# Reading a minibinder's interface with a Corallincola monooxygenase

The starting design was a 93-residue minibinder that sat with two helices against a monooxygenase from Corallincola. The target sequence may represent a single domain of the enzyme.

Target: MTDVILEIHFHSRGPWHQQLEDACRGLAEEIAQAPGLKWKIWTENRDTRLAGGIYLFANEADAEDFLLAHRKRLEALGVTEFESHLYEVNEQLSLITRAPL

Starting design: GRDRSNPDLFSYDVSNAKEGEPGWLTYAIVDTDEADESDVEDYINRLAAEEFGVSPDTLKMILYFTVHLQGDKVADNPEALKAFIRESARKLQ

Folding the sequences together gives this model.
């Protein structure tokens, strides 16, 4: 099994920063329990109105299962213009740059 | 929360809570007879269970996202706000 990166970004009108933390603390605790998830970096750019995250999963199947469920969740919250990409991890190069694999 | 209770929450109390906070939207949908000096978190806990059938964390998340999507558009229409919240809650099931 090979680690994969799931990249999710979507157009967002908010919340941002502290409001995002307050809105999503419960969701973050739920995501932390996702099967196969090693970590998530929550990302936001208020200037470009983009929000999302970078996820490291232990395998592609778990990442795909998460993506399906999370897309539905974001759509239920009114998110549009959702983008996602799955990447294999080049482990040798990533470790040279000290990636937390 | 700093809920100072205002009987006319929908059209007036918008000035008492910061736009974008759950308390602002909570005031917009609270029945004036039930509006009191309780903390905003108490309102969220009660509304989550009694009105929307979701966890308090889920309702809080919905409220934050909804206020950014609908903001001023729902300030004068509590039933439209409730409808948006119910639809989000249903989809999150």
């Amino acid at each position: 099994m090979t680690d994969v990166i799931l990249e999710i970004h979507f157009h967002s009108r908010g919340p941002w920063h502290q409001q995002l933390e307050d809105a999503c603390r419960g969701l973050a605790e739920e995501i932390a329990q996702a099967p196969g998830l090693k970590w998530k970096i929550w990302t936001e750019n208020r200037d470009t109105r983009l929000a999302g995250g970078i996820y490291l999963f232990a395998n592609e199947a778990d990442a795909e299962d998460f993506l399906l469920a999370h897309r539905k969740r974001l759509e239920a919250l009114g998110v549009t213009e959702f983008e996602s990409h799955l990447y294999e991890v080049n482990e040798q190069l990533s470790l040279i740059t000290r990636a937390p694999l | 929360g700093r809920d100072r209770s205002n009987p006319d929450l929908f059209s007036y109390d918008v000035s008492n809570a910061k736009e974008g906070e759950p308390g602002w939207l909570t005031y917009a949908i609270v029945d004036t007879d039930e509006a009191d000096e309780s903390d905003v978190e108490d309102y969220i806990n009660r509304l989550a269970a009694e009105e929307f059938g979701v966890s308090p964390d889920t309702l809080k998340m919905i409220l934050y996202f909804t206020v950014h999507l609908q903001g001023d558009k729902v300030a004068d229409n509590p039933e439209a706000l409730k409808a948006f919240i119910r639809e989000s809650a249903r989809k999150l099931q």

The binder's first helix supplied most of the contacts. Its M61, Y64 and F65 covered a largely nonpolar patch formed by target P15, A23, C24, L27 and L77, with Y64 also reaching target Q19 and D22. At one end, binder D57 rested on target G26, near the like charge of target E29. At the other, binder H68 lay along the target loop from R13 to P15 and hydrogen-bonded to the R13 backbone, while binder L69 met target G78. From the second helix, binder S88, K91 and L92 gathered around target A76, and L92 also touched target R73.

All structures and effects described here came from computation, not experiment. Each trial made one or more swaps in the parent sequence, meaning the best binder up to that point.

## Trial 1: E21->K

Binder E21, on the second strand, had no steady contact with the target. Following E21->K, the target was predicted to be bound better than by the parent sequence, and the swap was kept. The lysine only grazed target Q19, and binder L69 left target G78. These contacts did not explain the gain, although reversing a charge may have helped at longer range.

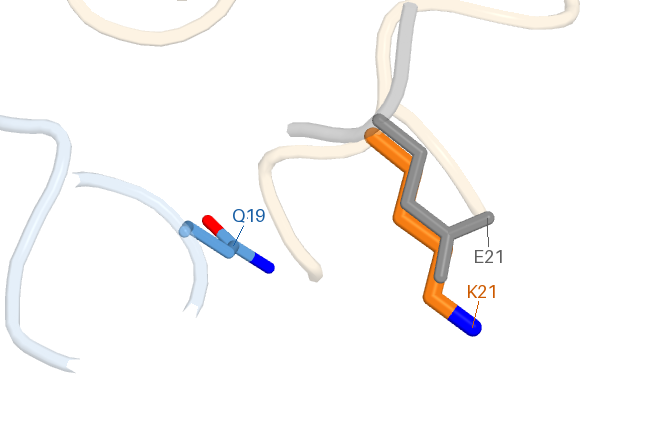
E21->K is shown near target Q19, with the old side chain gray, the new one orange and target residues blue. These views use one predicted model apiece and draw its polar contacts as dashes; only those that persist from model to model count as bonds in the text.

## Trial 2: D57->I + F65->N

On the first helix, binder D57 touched target G26, while binder F65 nestled against target G14, P15, C24 and L77. Introduced into the binder, D57->I + F65->N gave a predicted affinity that was severely compromised, and the pair was dropped. The variant could not be placed reliably on the target. A small polar amide probably made a poor substitute for an aromatic ring on this nonpolar patch, but the two swaps were not separated.

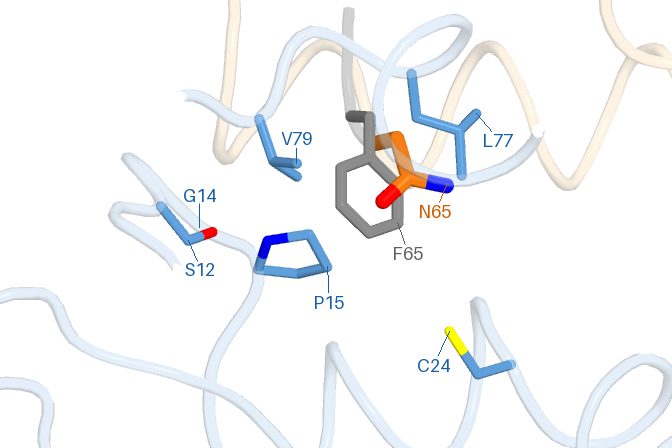
F65->N is shown with target S12, G14, P15, C24, L77 and V79, the variant overlaid on the earlier design's pose.

## Trial 3: F65->H + S88->W

Binder F65 occupied that same patch, and binder S88 hydrogen-bonded to the backbone of target A76. When F65->H + S88->W was introduced, the modelled complex was far weaker, so the parent sequence stood. No dependable binding arrangement emerged. Histidine retained a ring but added polarity, while tryptophan replaced a small hydroxyl with considerable bulk. Either could have disrupted the fit.

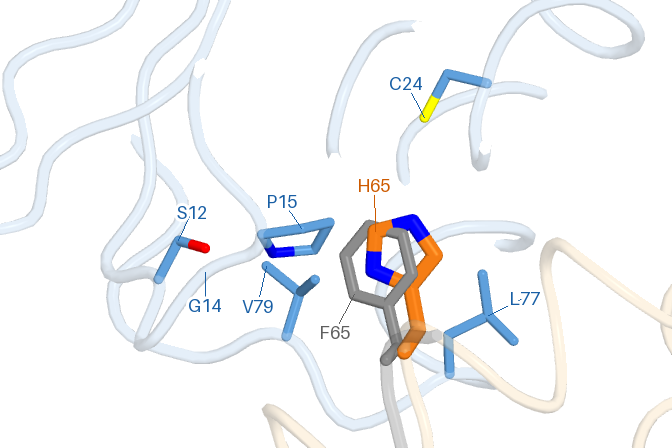
F65->H is shown with target S12, G14, P15, C24, L77 and V79.

## Trial 4: E19->Q + L69->Y

Binder E19, on the second strand, made a backbone hydrogen bond to target Q19. Binder L69 leaned on target R13 and formed a backbone hydrogen bond with it. Following E19->Q + L69->Y, the target was expected to be bound far worse than by the parent sequence, and neither swap was kept.

The new glutamine had no steady contact. The tyrosine spread across target R13, G14 and P15 and hydrogen-bonded to target Q19, and binder L92 gained target L77. However, binder H68 lost its hold on target R13 and G14. The larger ring may have displaced its neighbour, so that new contacts came at the expense of existing ones, though E19->Q could also have contributed.

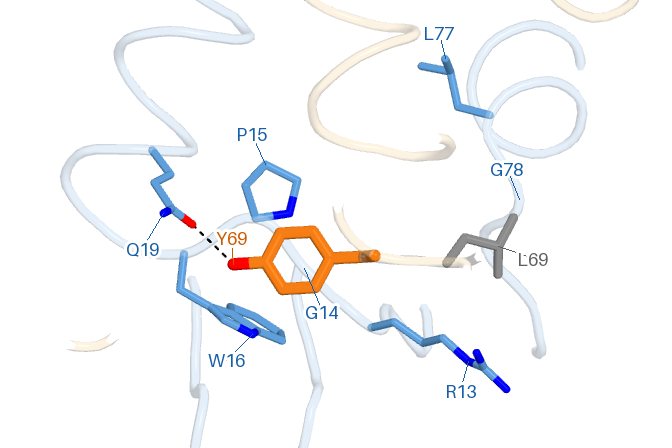
L69->Y is shown with target R13, G14, P15, W16, Q19, L77 and G78.

## Trial 5: I44->T

Binder I44, on the fourth strand, made no lasting contact with the target. Introduced into the binder, I44->T gave a lower computed affinity and was set aside. Threonine made no lasting contact either, so the interface offered no explanation.

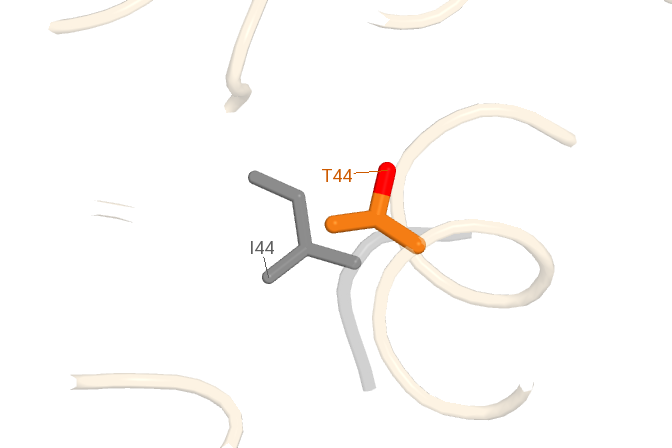
I44->T is shown with no target residue close enough to draw.

## Trial 6: K18->E

Binder K18 sat on the second strand without a regular partner on the target. When K18->E was introduced, the predicted complex was weaker, and lysine stayed. Glutamate also found no partner. This charge reversal ran opposite to that of trial 1, which might suggest that negative charge was unwelcome on this strand, but no contact confirmed it.

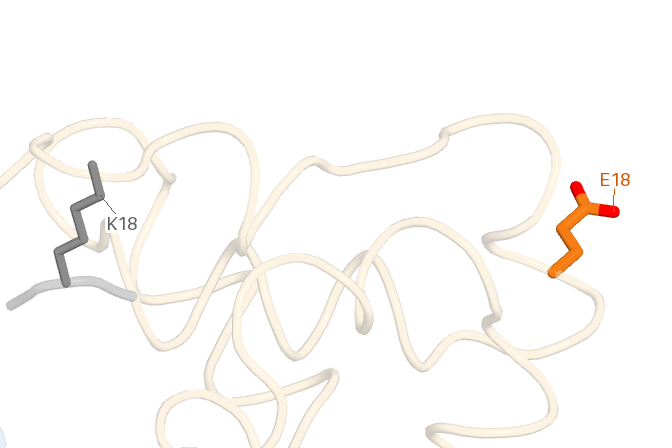
K18->E is shown with the old binder overlaid on the new pose and no target residue within drawing range.

## Trial 7: S88->A

Binder S88 linked the second helix to the backbone of target A76 through a hydrogen bond. Following S88->A, the target was predicted to be bound worse than by the parent sequence, so serine was retained. Alanine only brushed target A76. Because alanine is serine without its hydroxyl, the missing hydrogen bond was the likely cause.

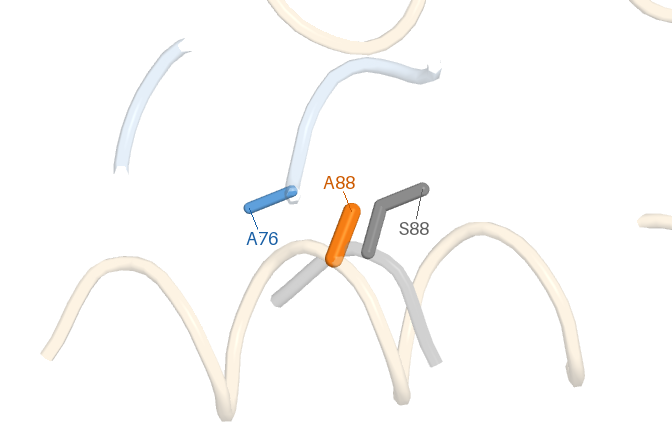
S88->A is shown beside target A76.

## Trial 8: F65->V

The ring of binder F65 lay against target G14, P15, C24 and L77. Introduced alone, F65->V gave a predicted affinity that was greatly reduced, and it was rejected. The variant had no trustworthy placement on the target. Valine is hydrophobic too, so the patch apparently needed the reach and broad face of phenylalanine as well. A requirement for a large nonpolar side chain would also fit the asparagine and histidine variants.

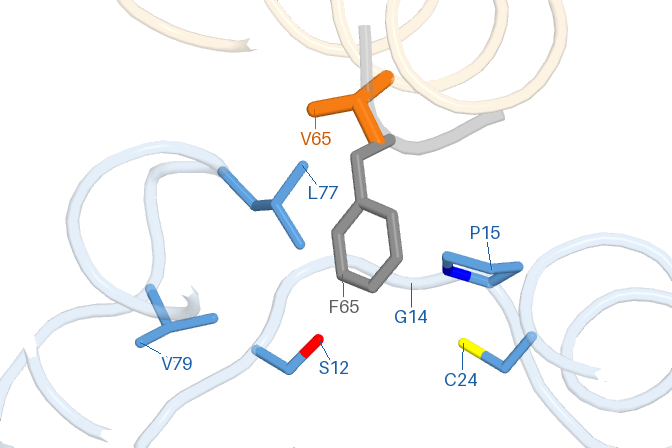
F65->V is shown with target S12, G14, P15, C24, L77 and V79, the variant overlaid on the earlier design's pose.

## Trial 9: G20->D + H68->V

Binder G20, on the second strand, skimmed target Q19. Binder H68 covered target R13, G14 and P15, with hydrogen bonds to the R13 backbone and to target Q19. When G20->D + H68->V was introduced, the computed complex was far weaker, and both swaps were discarded. The binder's position became uncertain. Valine could not reproduce histidine's side-chain hydrogen bonds, and aspartate added bulk and charge close to the target, so either might have been responsible.

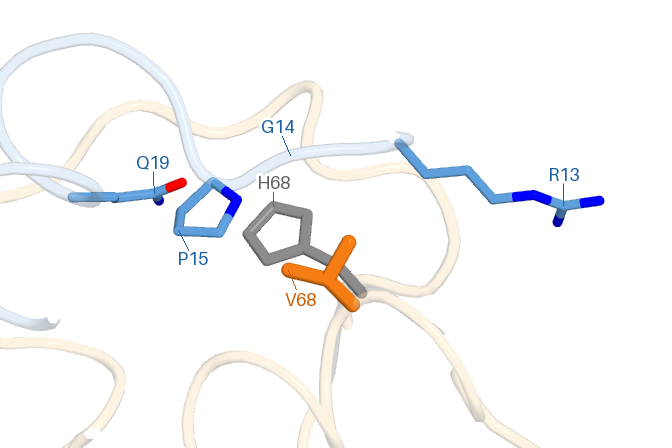
H68->V is shown with target R13, G14, P15 and Q19.

## Trial 10: D42->V + A48->S

Binder D42 and A48, both on the fourth strand, had no steady target contacts. Following D42->V + A48->S, the target was expected to be bound better than by the parent sequence, and both were carried forward.

Neither new residue engaged the target, but contacts changed elsewhere. On the first strand, binder D13 settled against target Q19, and binder V14 made a backbone hydrogen bond to it. Binder H68 let go of target R13, and binder K60 came near the like charge of target R25. One or both swaps may have adjusted how the binder's strands sat, with the gains outweighing the costs.

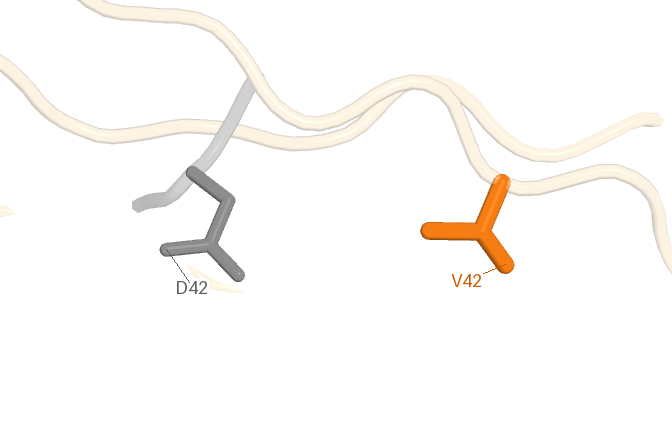
D42->V is shown with the old binder overlaid on the new pose and no target residue near enough to draw.

## Trial 11: A28->S + I44->T

Neither binder A28, on the third strand, nor binder I44 consistently touched the target. Introduced together, A28->S + I44->T gave an improved predicted affinity and entered the parent sequence. Both new residues stayed off the interface, while binder H68 now also rested against target Q19. I44->T had been unfavorable alone in trial 5, but here it had both a companion swap and an altered fourth strand. The gain was probably indirect and could not be assigned to either swap.

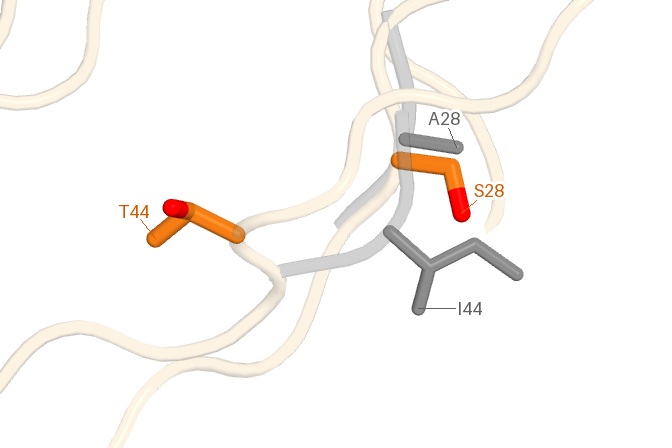
A28->S + I44->T is shown with no target residue close enough to draw.

## Trial 12: E34->L

Binder E34 lay in a loop with no stable target contact. When E34->L was introduced, the modelled complex was tighter, and the swap was adopted. Leucine lightly touched target R46. It may have met the nonpolar stem of that arginine, although so faint a contact was at most a partial explanation.

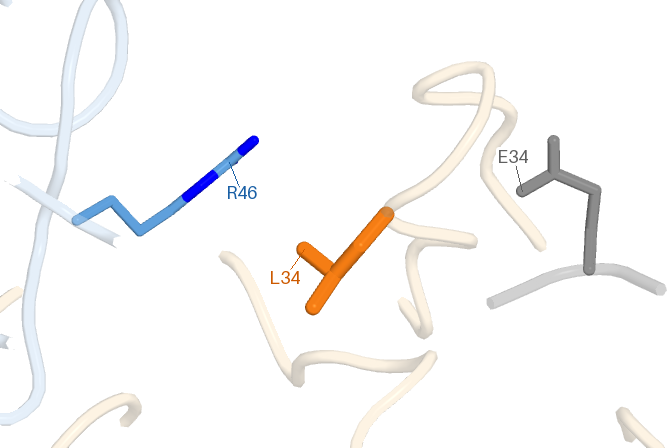
E34->L is shown near target R46, with the old binder overlaid on the new pose.

## Trial 13: L34->Y

Binder L34 just reached target R46. Following L34->Y, the target was predicted to be bound worse than by the parent sequence, so leucine remained. Tyrosine, like the original glutamate, held no steady contact. This edge of the interface may have suited a medium aliphatic side chain better than a charged or aromatic one.

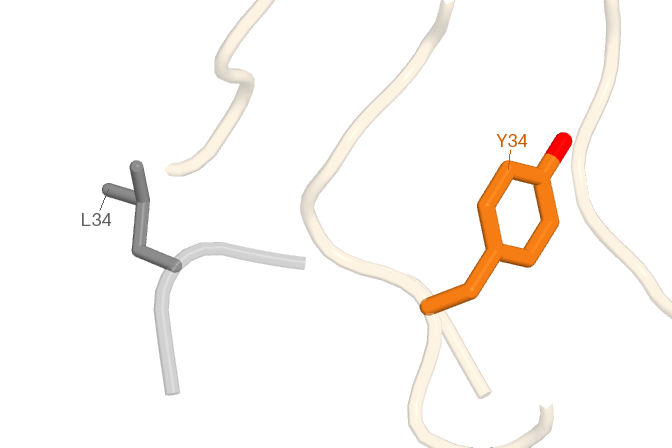
L34->Y is shown with the old binder overlaid on the new pose and no target residue within drawing range.

## Trial 14: S88->D

Binder S88 still hydrogen-bonded to the backbone of target A76. Introduced into the binder, S88->D gave a compromised computed affinity and was not kept. Aspartate made only glancing contact with target A76. Like alanine, a charged aspartate cannot donate a side-chain hydrogen bond to a backbone carbonyl, which plausibly explained both results.

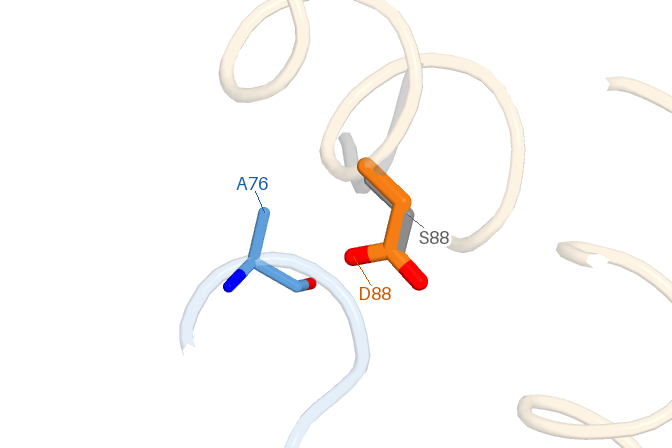
S88->D is shown beside target A76.

## Trial 15: H68->D + L92->E

Binder H68 lay on target G14 and P15 and hydrogen-bonded to target Q19, while binder L92 pressed against target R73 and A76. When H68->D + L92->E was introduced, the predicted complex was far weaker, and the parent sequence stood. Aspartate kept only target G14, and glutamate scarcely reached target R73 and A76 despite the arginine's opposite charge. Thinner contact on both helices probably mattered, though each swap's share was unknown.

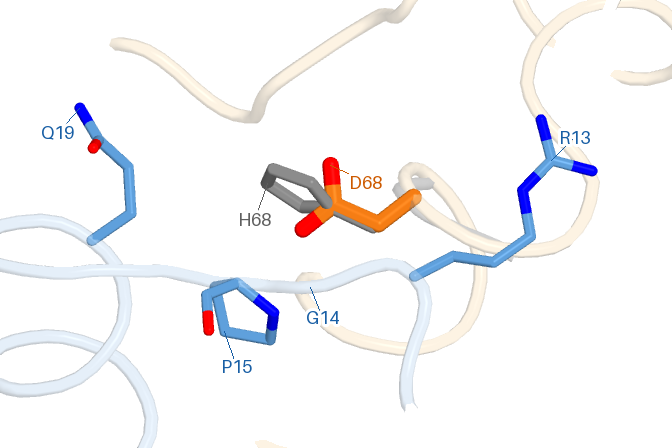
H68->D is shown with target R13, G14, P15 and Q19.

## Trial 16: V14->E + L34->D

Binder V14 made a backbone hydrogen bond to target Q19, and binder L34 grazed target R46. Following V14->E + L34->D, the target was expected to be bound far worse than by the parent sequence, and the pair was dropped. Neither acidic residue held a contact. The binder shifted, parting its D13 from target Q19 and its L69 from target R13. Glutamate may have unsettled the strand that presented the backbone bond, or the added negative charge at either site may have been unfavorable.

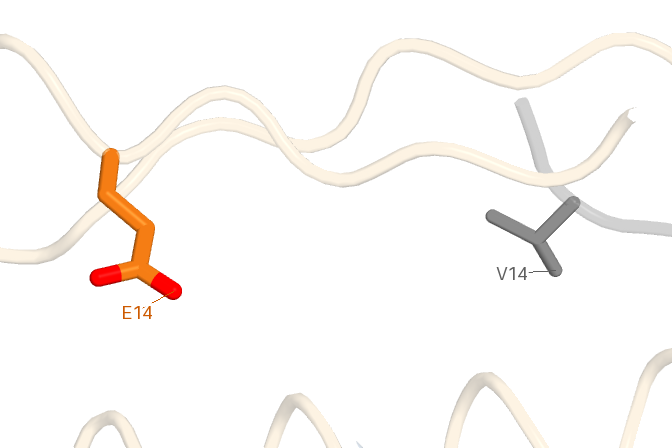
V14->E is shown with the old binder overlaid on the new pose and no target residue near enough to draw.

## The final design and what the target wants

The best design was the one from trial 12, carrying E21->K + A28->S + E34->L + D42->V + I44->T + A48->S. It was predicted to bind far better than the starting design, and its interface was modelled with confidence.

Final design: GRDRSNPDLFSYDVSNAKEGKPGWLTYSIVDTDLADESDVEVYTNRLSAEEFGVSPDTLKMILYFTVHLQGDKVADNPEALKAFIRESARKLQ

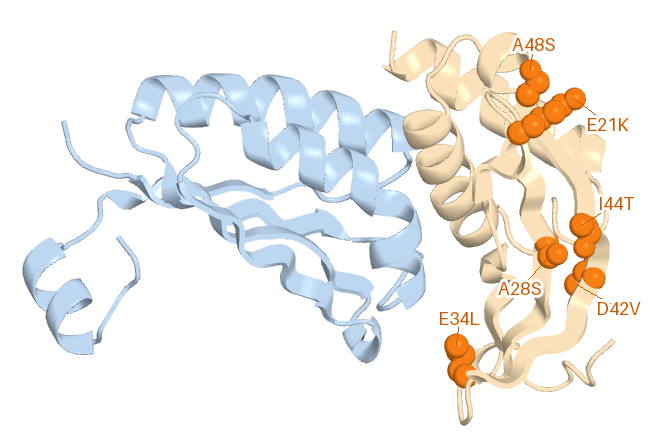
The whole final complex is shown with the target pale blue, the binder pale orange and side chains that differ from the start as orange spheres.

The predictions favored a helix laying large hydrophobic side chains, binder M61, Y64 and F65, across target P15, A23, C24, L27 and L77. Of these, only F65 was varied, and every replacement tried came with a large predicted loss. They also favored a small hydrogen-bond donor at binder position 88, facing the backbone of target A76. Histidine at binder position 68 appeared to suit target G14, P15 and Q19, although that evidence came from paired swaps. Binder D13 and the V14 backbone added contacts with target Q19, and binder K91 and L92 covered target A76.

The predicted gains came from swaps at the rim or away from the interface, including lysine at binder position 21 and leucine at 34, that left the main contact residues in place. The predictions argued against shrinking binder F65 or making it polar, against removing the hydroxyl of binder S88 and, less certainly, against enlarging binder L69. They also favored caution with new negative charge, since every variant that introduced an aspartate or glutamate was predicted to bind less well.